The starting design was a 63-residue minibinder set against a UPAR/Ly6 domain-containing protein from notothenioid fish, which it met with its first strand and its helix. Every structure and binding effect described here was computed, and none is an experimental finding.

The target sequence: MHFITLILGTVLLNQAYSLECHCSQGSVCTNSKIECPSGQSCSSERHVSYSDGSKMSDVNLKGCALPERCVNRSMNLGVVQTLISSSCCTTKLCNSANAPEPVQSQRNGKSCFSCVGQTCTSSLACTGNQEFCYSASVTVDGQPIPVRGCVPKEMCQGHSSCCEGDLCNSASSTSAGLLLLMAPLLSLGLLS

The starting binder: QKYYPDPFFPFSAEKNGKIYEKSVFFYDYYDDDDEEKKKKLEEKMEKELKEFIAFIIKLKLEQ

In silico complex, binder last:
């Protein structure tokens, strides 16, 4: 009880000392300024997205960031690769400069499947903090299109789209999936 | 408002003189006692990520 009460009191006091930062987007960004909650820094980020080796997008963002977002990061979904550079600082309005153009991180020794159209047999070497494999199906003009690649932890919201382990985002799910489904069904006594 | 998270994938591209943008802002909550709100936020973020990916694929197909 007393420990929880002390934590709540500390949180409320920290909220009274918010940090003013530059911001570029969002409903709470007023006159290009925002008051960041306690525990966050001013941030300047640059997001550069590539498709087939060509830059598609180059966006500068300013706002607030938690400490875990104050790192360079990236993802590679085959169809798109995004590199993000991040600069954080802790004094009033310190994030006036744009972050530098991001550079590709080194390979991290992990690998995931990626897709070319409907075929998801390509192997992708993950880089930097891309420690998970991603797998989803998205719908474009009524057609389901598979998407697979290397992603960092923060893209793994919920557990169904990410897995940990080399090539864990299987490319040949029909045959392997049937065998894996039979094992749980036998366990539940469906064939009893 | 307690804090202001970065969007996962802000995107702005020009094609044939037209600007194509997709950028989403999320609010993260530190209140781990509200499981229902956390679950709804996770579902929203997954949905928006899939919509972002579909947007990118569609933009590529229209080259």
């Amino acid at each position: 009880m007393h420990f929880i009460t002390l934590i709540l009191g500390t949180v409320l006091l920290n909220q009274a000392y918010s940090l003013e930062c530059h911001c570029s987007q969002g409903s709470v960004c007023t006159n290009s300024k925002i008051e960041c909650p306690s525990g966050q820094s001013c941030s300047s980020e640059r997001h550069v997205s590539y498709s087939d080796g060509s830059k598609m997008s180059d966006v500068n963002l300013k706002g607030c960031a938690l400490p875990e977002r104050c790192v360079n990061r990236s993802m590679n979904l085959g169809v798109v690769q995004t590199l993000i550079s991040s600069s954080c600082c802790t004094t009033k309005l310190c994030n006036s400069a744009n972050a530098p153009e991001p550079v590709q991180s080194q390979r991290n020794g992990k690998s995931c499947f990626s897709c070319v159209g409907q075929t998801c047999t390509s192997s992708l070497a993950c880089t930097g903090n891309q420690e998970f494999c991603y797998s989803a199906s998205v719908t474009v003009d009524g057609q389901p299109i598979p998407v697979r690649g290397c992603v960092p932890k923060e893209m793994c919201q919920g557990h169904s789209s990410c897995c940990e382990g080399d090539l864990c985002n299987s490319a040949s799910s029909t045959s392997a999936g049937l065998l894996l489904l039979m094992a749980p069904l036998l366990s539940l006594g469906l064939l009893s | 408002q307690k804090y202001y998270p970065d969007p996962f994938f802000p995107f702005s591209a020009e094609k044939n003189g037209k600007i194509y943008e997709k950028s989403v802002f999320f609010y993260d909550y530190y209140d781990d006692d509200d499981e229902e709100k956390k679950k709804k936020l996770e579902e929203k973020m997954e949905k928006e990520l899939k919509e972002f990916i579909a947007f990118i694929i569609k933009l590529k197909l229209e080259q």

Along the binder's strand, Pro7 through Phe11 lay against the target, and Ser12 made a backbone hydrogen bond to target Ser57. On the helix, Leu49, Ile53, Ile56 and Ile57 covered a largely hydrophobic surface, while Lys58 and Lys60 formed salt bridges with target Asp141 and Asp52. This design was the initial parent sequence, and all mutations were made in the binder.

The first candidate carried I56V and K60T, and the predicted verdict was an equivalent binder. Val56 kept the contact with target Val80 and added Met56. Thr60 also met Met56, giving up the salt bridge and a contact with target Val79. That salt bridge therefore seemed dispensable in this setting. The parent sequence stayed.

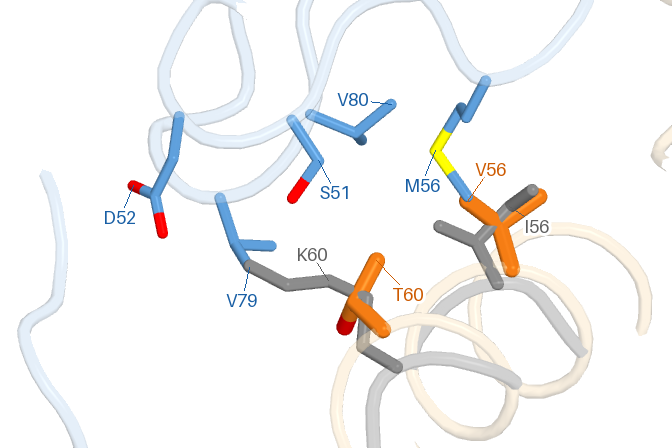
K60T and I56V are shown by target Asp52, Met56, Val79 and Val80, with old side chains gray, new ones orange and target residues blue. Here and below, any dashes link polar atoms that lie close in one sampled model; the text follows the consensus of the predictions, so the two can differ.

The bottom line on F8Y, F25V and I57T was poorer predicted binding. Tyr8 lost the phenylalanine's contact with target Glu154, while position 25 had hardly been involved. Thr57 still met target Val79, Val140 and Ile145, but placed a hydroxyl among nonpolar side chains. Either position 8 or position 57 could have been responsible, and nothing was kept.

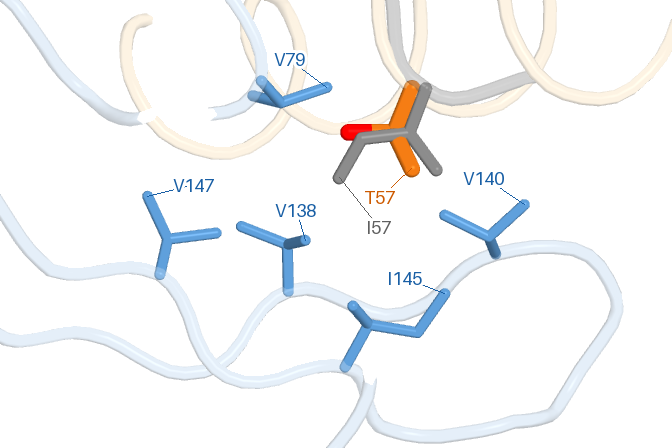
I57T is shown with target Val79, Val140 and Ile145.

Next came Q1H, E46S and I53T, which left modelled binding essentially unaffected. Position 1 stayed off the interface, and Ser46 lost the glutamate's hydrogen bond to target Ser161. Ile53 had touched target Leu77, Tyr134, Val138 and Val147, whereas threonine retained only Val147. New contacts from binder Leu49 and Phe52 to target Met75 may have compensated. The parent sequence was unchanged.

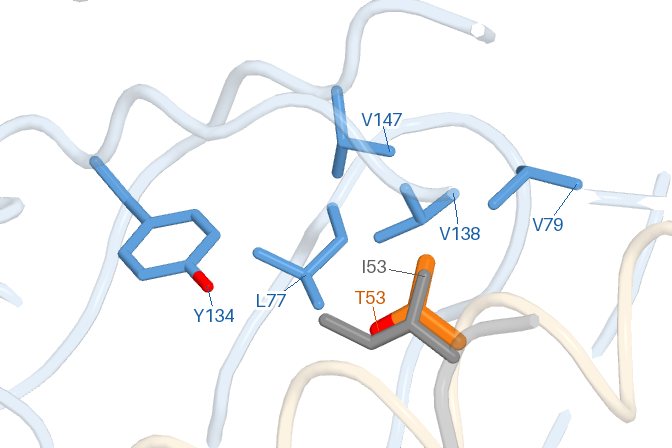
I53T is shown with target Leu77, Tyr134, Val138 and Val147.

With F8I, S12A and K50H, the interaction was predicted to be disfavoured. The binder shifted, and Ile8 found no lasting partner. The backbone hydrogen bond at position 12 moved from target Ser57 to His47, and His50 exchanged contact with target Val138 for a hydrogen bond to Tyr134. Binder Pro10 also left target His47 and Val59, suggesting a less well seated strand. This candidate was dropped.

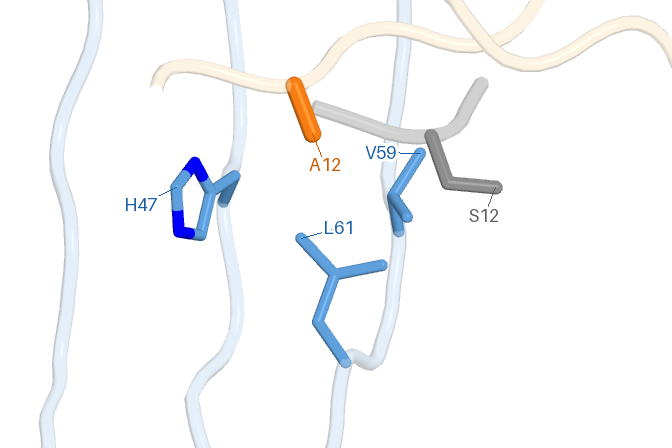
S12A is shown by target His47, Val59 and Leu61, with the old binder overlaid on the new pose.

The binder with S12H and S23T was expected to bind about as avidly as the parent sequence. His12 preserved the hydrogen bond to target Ser57, as a bond made through the backbone can when the side chain changes. Thr23 only grazed target Gln25, where serine had no stable contact. Neither mutation was adopted.

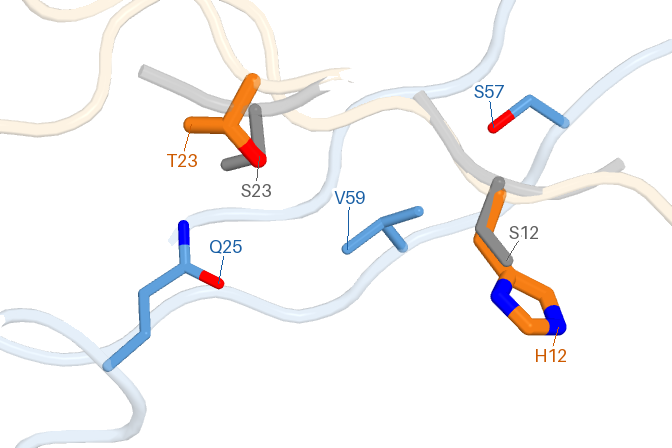
S12H and S23T are shown with target Gln25, Ser57 and Val59.

The note on A13Y with Y27N read: probably a neutral change, by prediction. Tyr13 rested against target Met56, which alanine had only brushed, and position 27 traded a glancing contact with target Ser27 for a firmer one with Val28. Added contact brought no evident benefit, and the parent sequence stood.

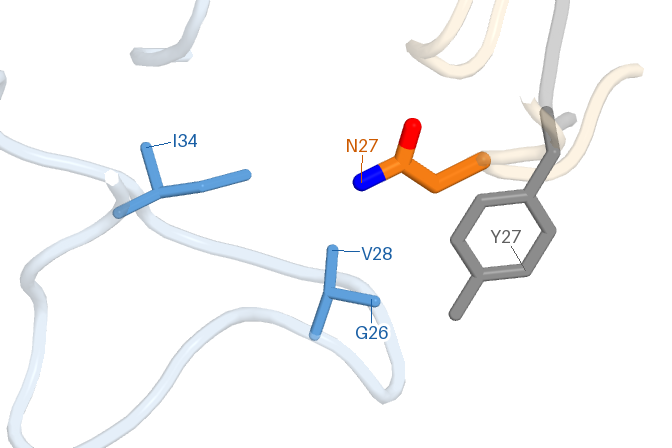
Y27N is shown by target Gly26, Val28 and Ile34, with the old binder overlaid on the new pose.

For the candidate with D6S, P7S and L59F, the computed verdict was an improved binder. The pose shifted, and Ser6 made a backbone hydrogen bond to target Arg69, which aspartate had only skimmed. Ser7 left the proline's place against target Leu61 to sit lightly by Arg69 and Glu154, and binder Phe9 gained contact with Glu154. Phe59 met target Met56, as leucine had. Removing a rigid proline may have let the strand settle, although no mutation was tested alone. All three entered the parent sequence.

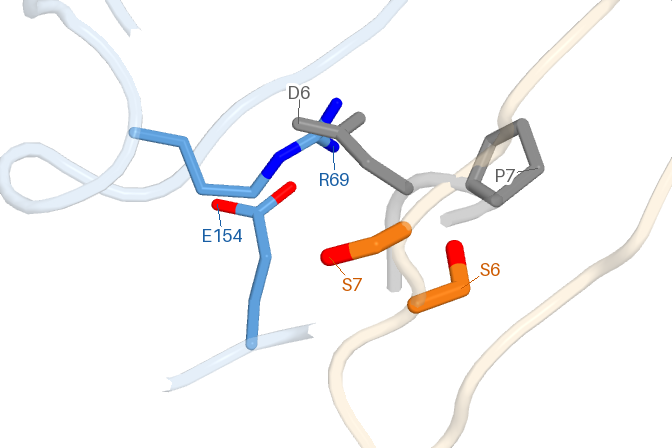
D6S and P7S are shown by target Arg69 and Glu154, with the old binder overlaid on the new pose.

For F26I and I57E, the upshot was weaker predicted binding. Position 26, on the second strand, kept its contact with target Gln157. Glu57 held on to target Val79 but lost Val140 and Ile145, plausibly because a carboxylate prefers water to a hydrophobic patch. Both mutations were set aside.

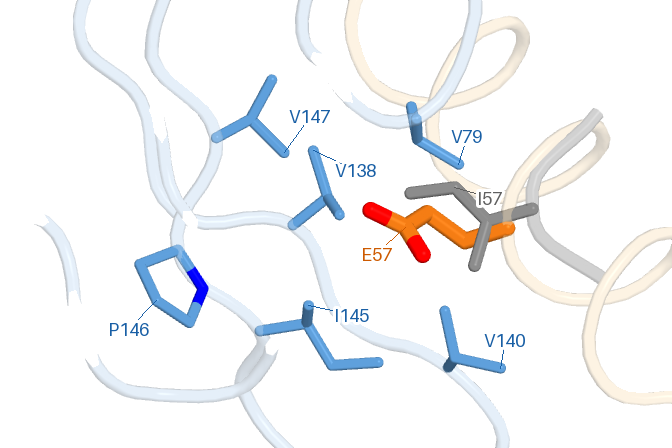
I57E is shown with target Val79, Val140 and Ile145.

When F11L, Y30T and K50R were examined, modelled binding was greatly diminished. Phe11 had spanned target Ser49, Met56 and Ser57, but leucine reached only Met56. Thr30 lost faint contacts from a binder loop. Arg50 kept target Val138, lost Ala136 and hydrogen-bonded to the backbone of Ser137. Losing a flat ring from the target's strands was a plausible cause, though the other mutations could have contributed. None was retained.

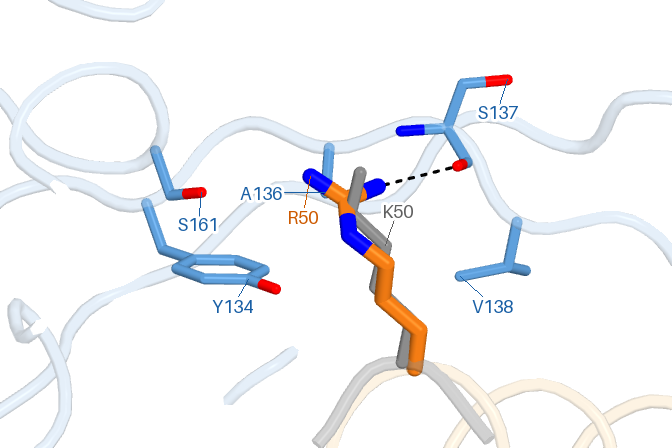
K50R is shown with target Ala136, Ser137 and Val138.

Under F9W and L49F, the interaction was predicted to be favoured. Phe9 had touched target Ile84, Glu154 and Met155. Tryptophan kept these, extended to Ser74, Met75, Thr82 and Pro152, and hydrogen-bonded to Glu154. Its larger ring system, with an NH donor that phenylalanine lacks, appeared to suit this partly polar site. Phe49 met target Tyr134 and Met155, just as leucine had. The contacts pointed toward Trp9, but the mutations came as a pair, and both joined the parent sequence.

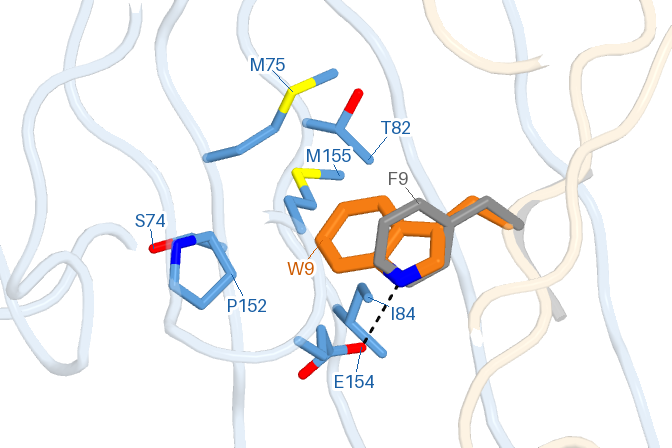
F9W is shown with target Met75, Thr82, Ile84, Pro152, Glu154 and Met155.

The candidate with F26I, E46D and I57R was expected to bind less avidly than the parent sequence. Ile26 preserved contacts with target Glu154 and Met155. The shorter Asp46 kept a hydrogen bond to target Ser161 but lost one to Ser160, and Arg57 lost target Val140. A positive charge seemed to suit that nonpolar patch poorly too, although both charged substitutions had come with F26I. The parent sequence remained.

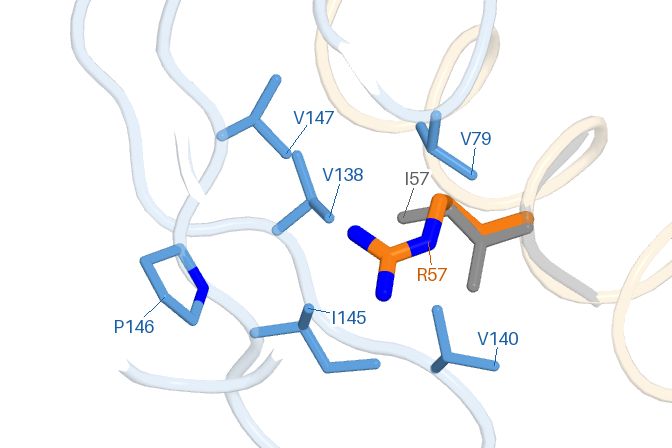
I57R is shown with target Val79, Val140 and Ile145.

On M45N with L61K, the prediction read: probably a worse binder. Met45 had leaned on target Gln157 and Leu61 had grazed target Val140, but neither replacement held a contact. The hydrogen bond from binder Ser7 to target Glu154 also disappeared. Asparagine is shorter than methionine and less suited to a helix, which may have mattered. The pair was discarded.

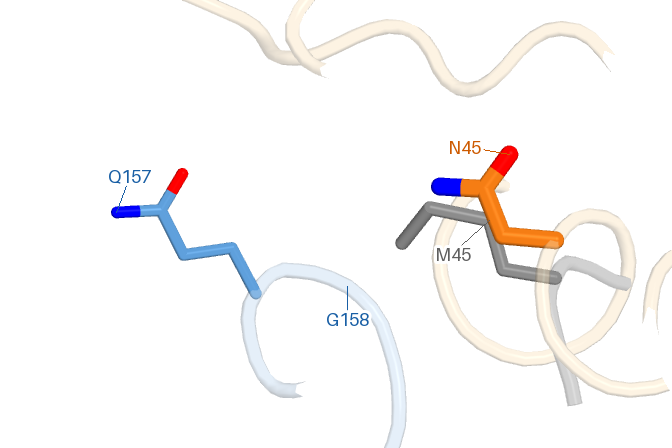
M45N is shown with target Gln157 and Gly158.

For E46D with F49A, the modelled verdict was a comparable binder. This time Asp46 kept the hydrogen bonds to target Ser160 and Ser161. Ala49 lost target Tyr134 and Met155 at little apparent cost, supporting the inference that Trp9 had supplied most of the gain when it arrived with Phe49. The parent sequence was kept.

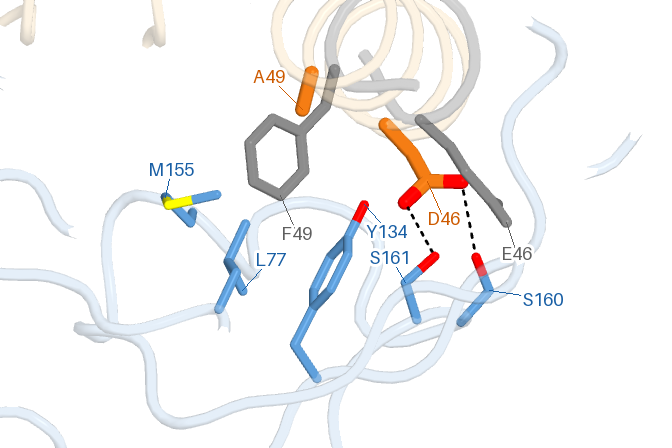
E46D and F49A are shown with target Tyr134, Met155, Ser160 and Ser161.

The bottom line on F26Y, E46Q and I56W was much poorer predicted binding. Tyr26 lost its close fit against target Glu154 and Met155, and Gln46 lost the hydrogen bonds to target Ser160 and Ser161. Trp56 added target Tyr50 and Ser51 to its neighbours Met56 and Val80, yet binder Ser7 and Trp9 no longer hydrogen-bonded to Glu154. The loss of these polar links may have outweighed the extra contact, and the candidate went no further.

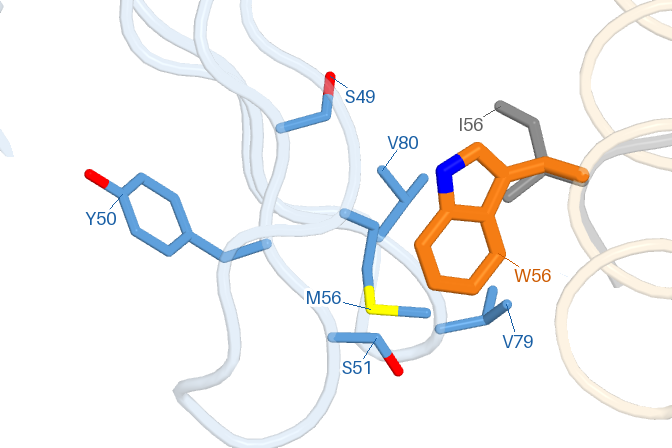
I56W is shown with target Tyr50, Ser51, Met56 and Val80.

Then S7P, W9F and F49L were examined, each restoring a starting residue, and computed binding was diminished. Pro7 lay against target Gln25 and Leu61 and lost the serine's hydrogen bond to Glu154. Phe9 retained only target Met75 and Met155, while Leu49 kept the same partners as phenylalanine. This again suggested that the strand positions mattered more than position 49. The reversions were not kept.

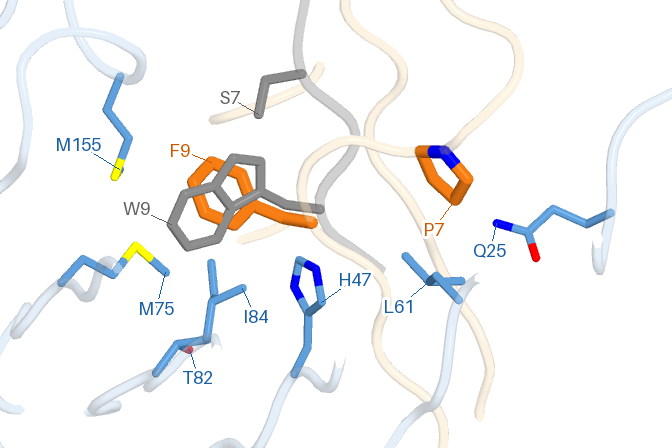
W9F and S7P are shown with target Gln25, Leu61, Met75 and Met155.

The best design overall thus carried D6S, P7S, F9W, L49F and L59F. It was predicted to bind far better than the start, with a confidently modelled interface.

Its sequence: QKYYPSSFWPFSAEKNGKIYEKSVFFYDYYDDDDEEKKKKLEEKMEKEFKEFIAFIIKFKLEQ

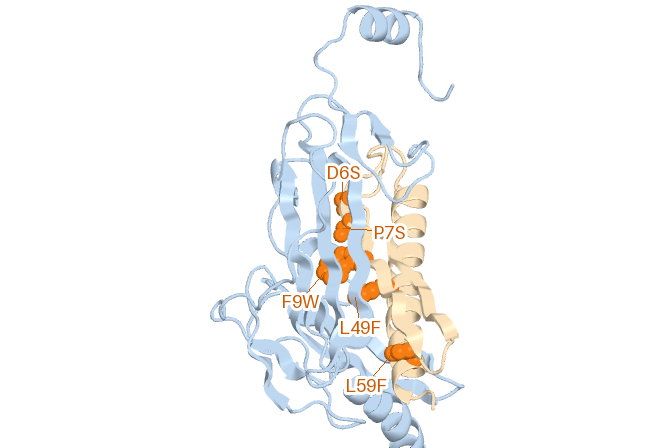
The final complex is shown with the target pale blue, the binder pale orange and the side chains changed from the start as orange spheres.

So what did this target want from a binder? On the binder's strand, the predictions favoured serines at positions 6 and 7, by target Arg69 and Glu154, and a large aromatic hydrogen-bond donor, tryptophan, at position 9. They also favoured keeping phenylalanine at 8 and 11, and the backbone bond from position 12 to target Ser57. On the helix, they favoured methionine at 45, a hydrophobic isoleucine at 57, and a modest aliphatic residue at 56. Either acidic residue at 46 could reach target Ser160 and Ser161, though serine had been tolerated earlier. Phe59 arrived with an improvement, while positions 49, 53 and 60 accepted smaller residues.

The predictions argued against polar or charged residues at 57, against shrinking the rings at 9 or 11, and against combining Trp56 with Tyr26 and Gln46. Candidates that replaced Phe26 or Lys50 also fared worse. Because every candidate bundled mutations, each of these single-position preferences remained an inference.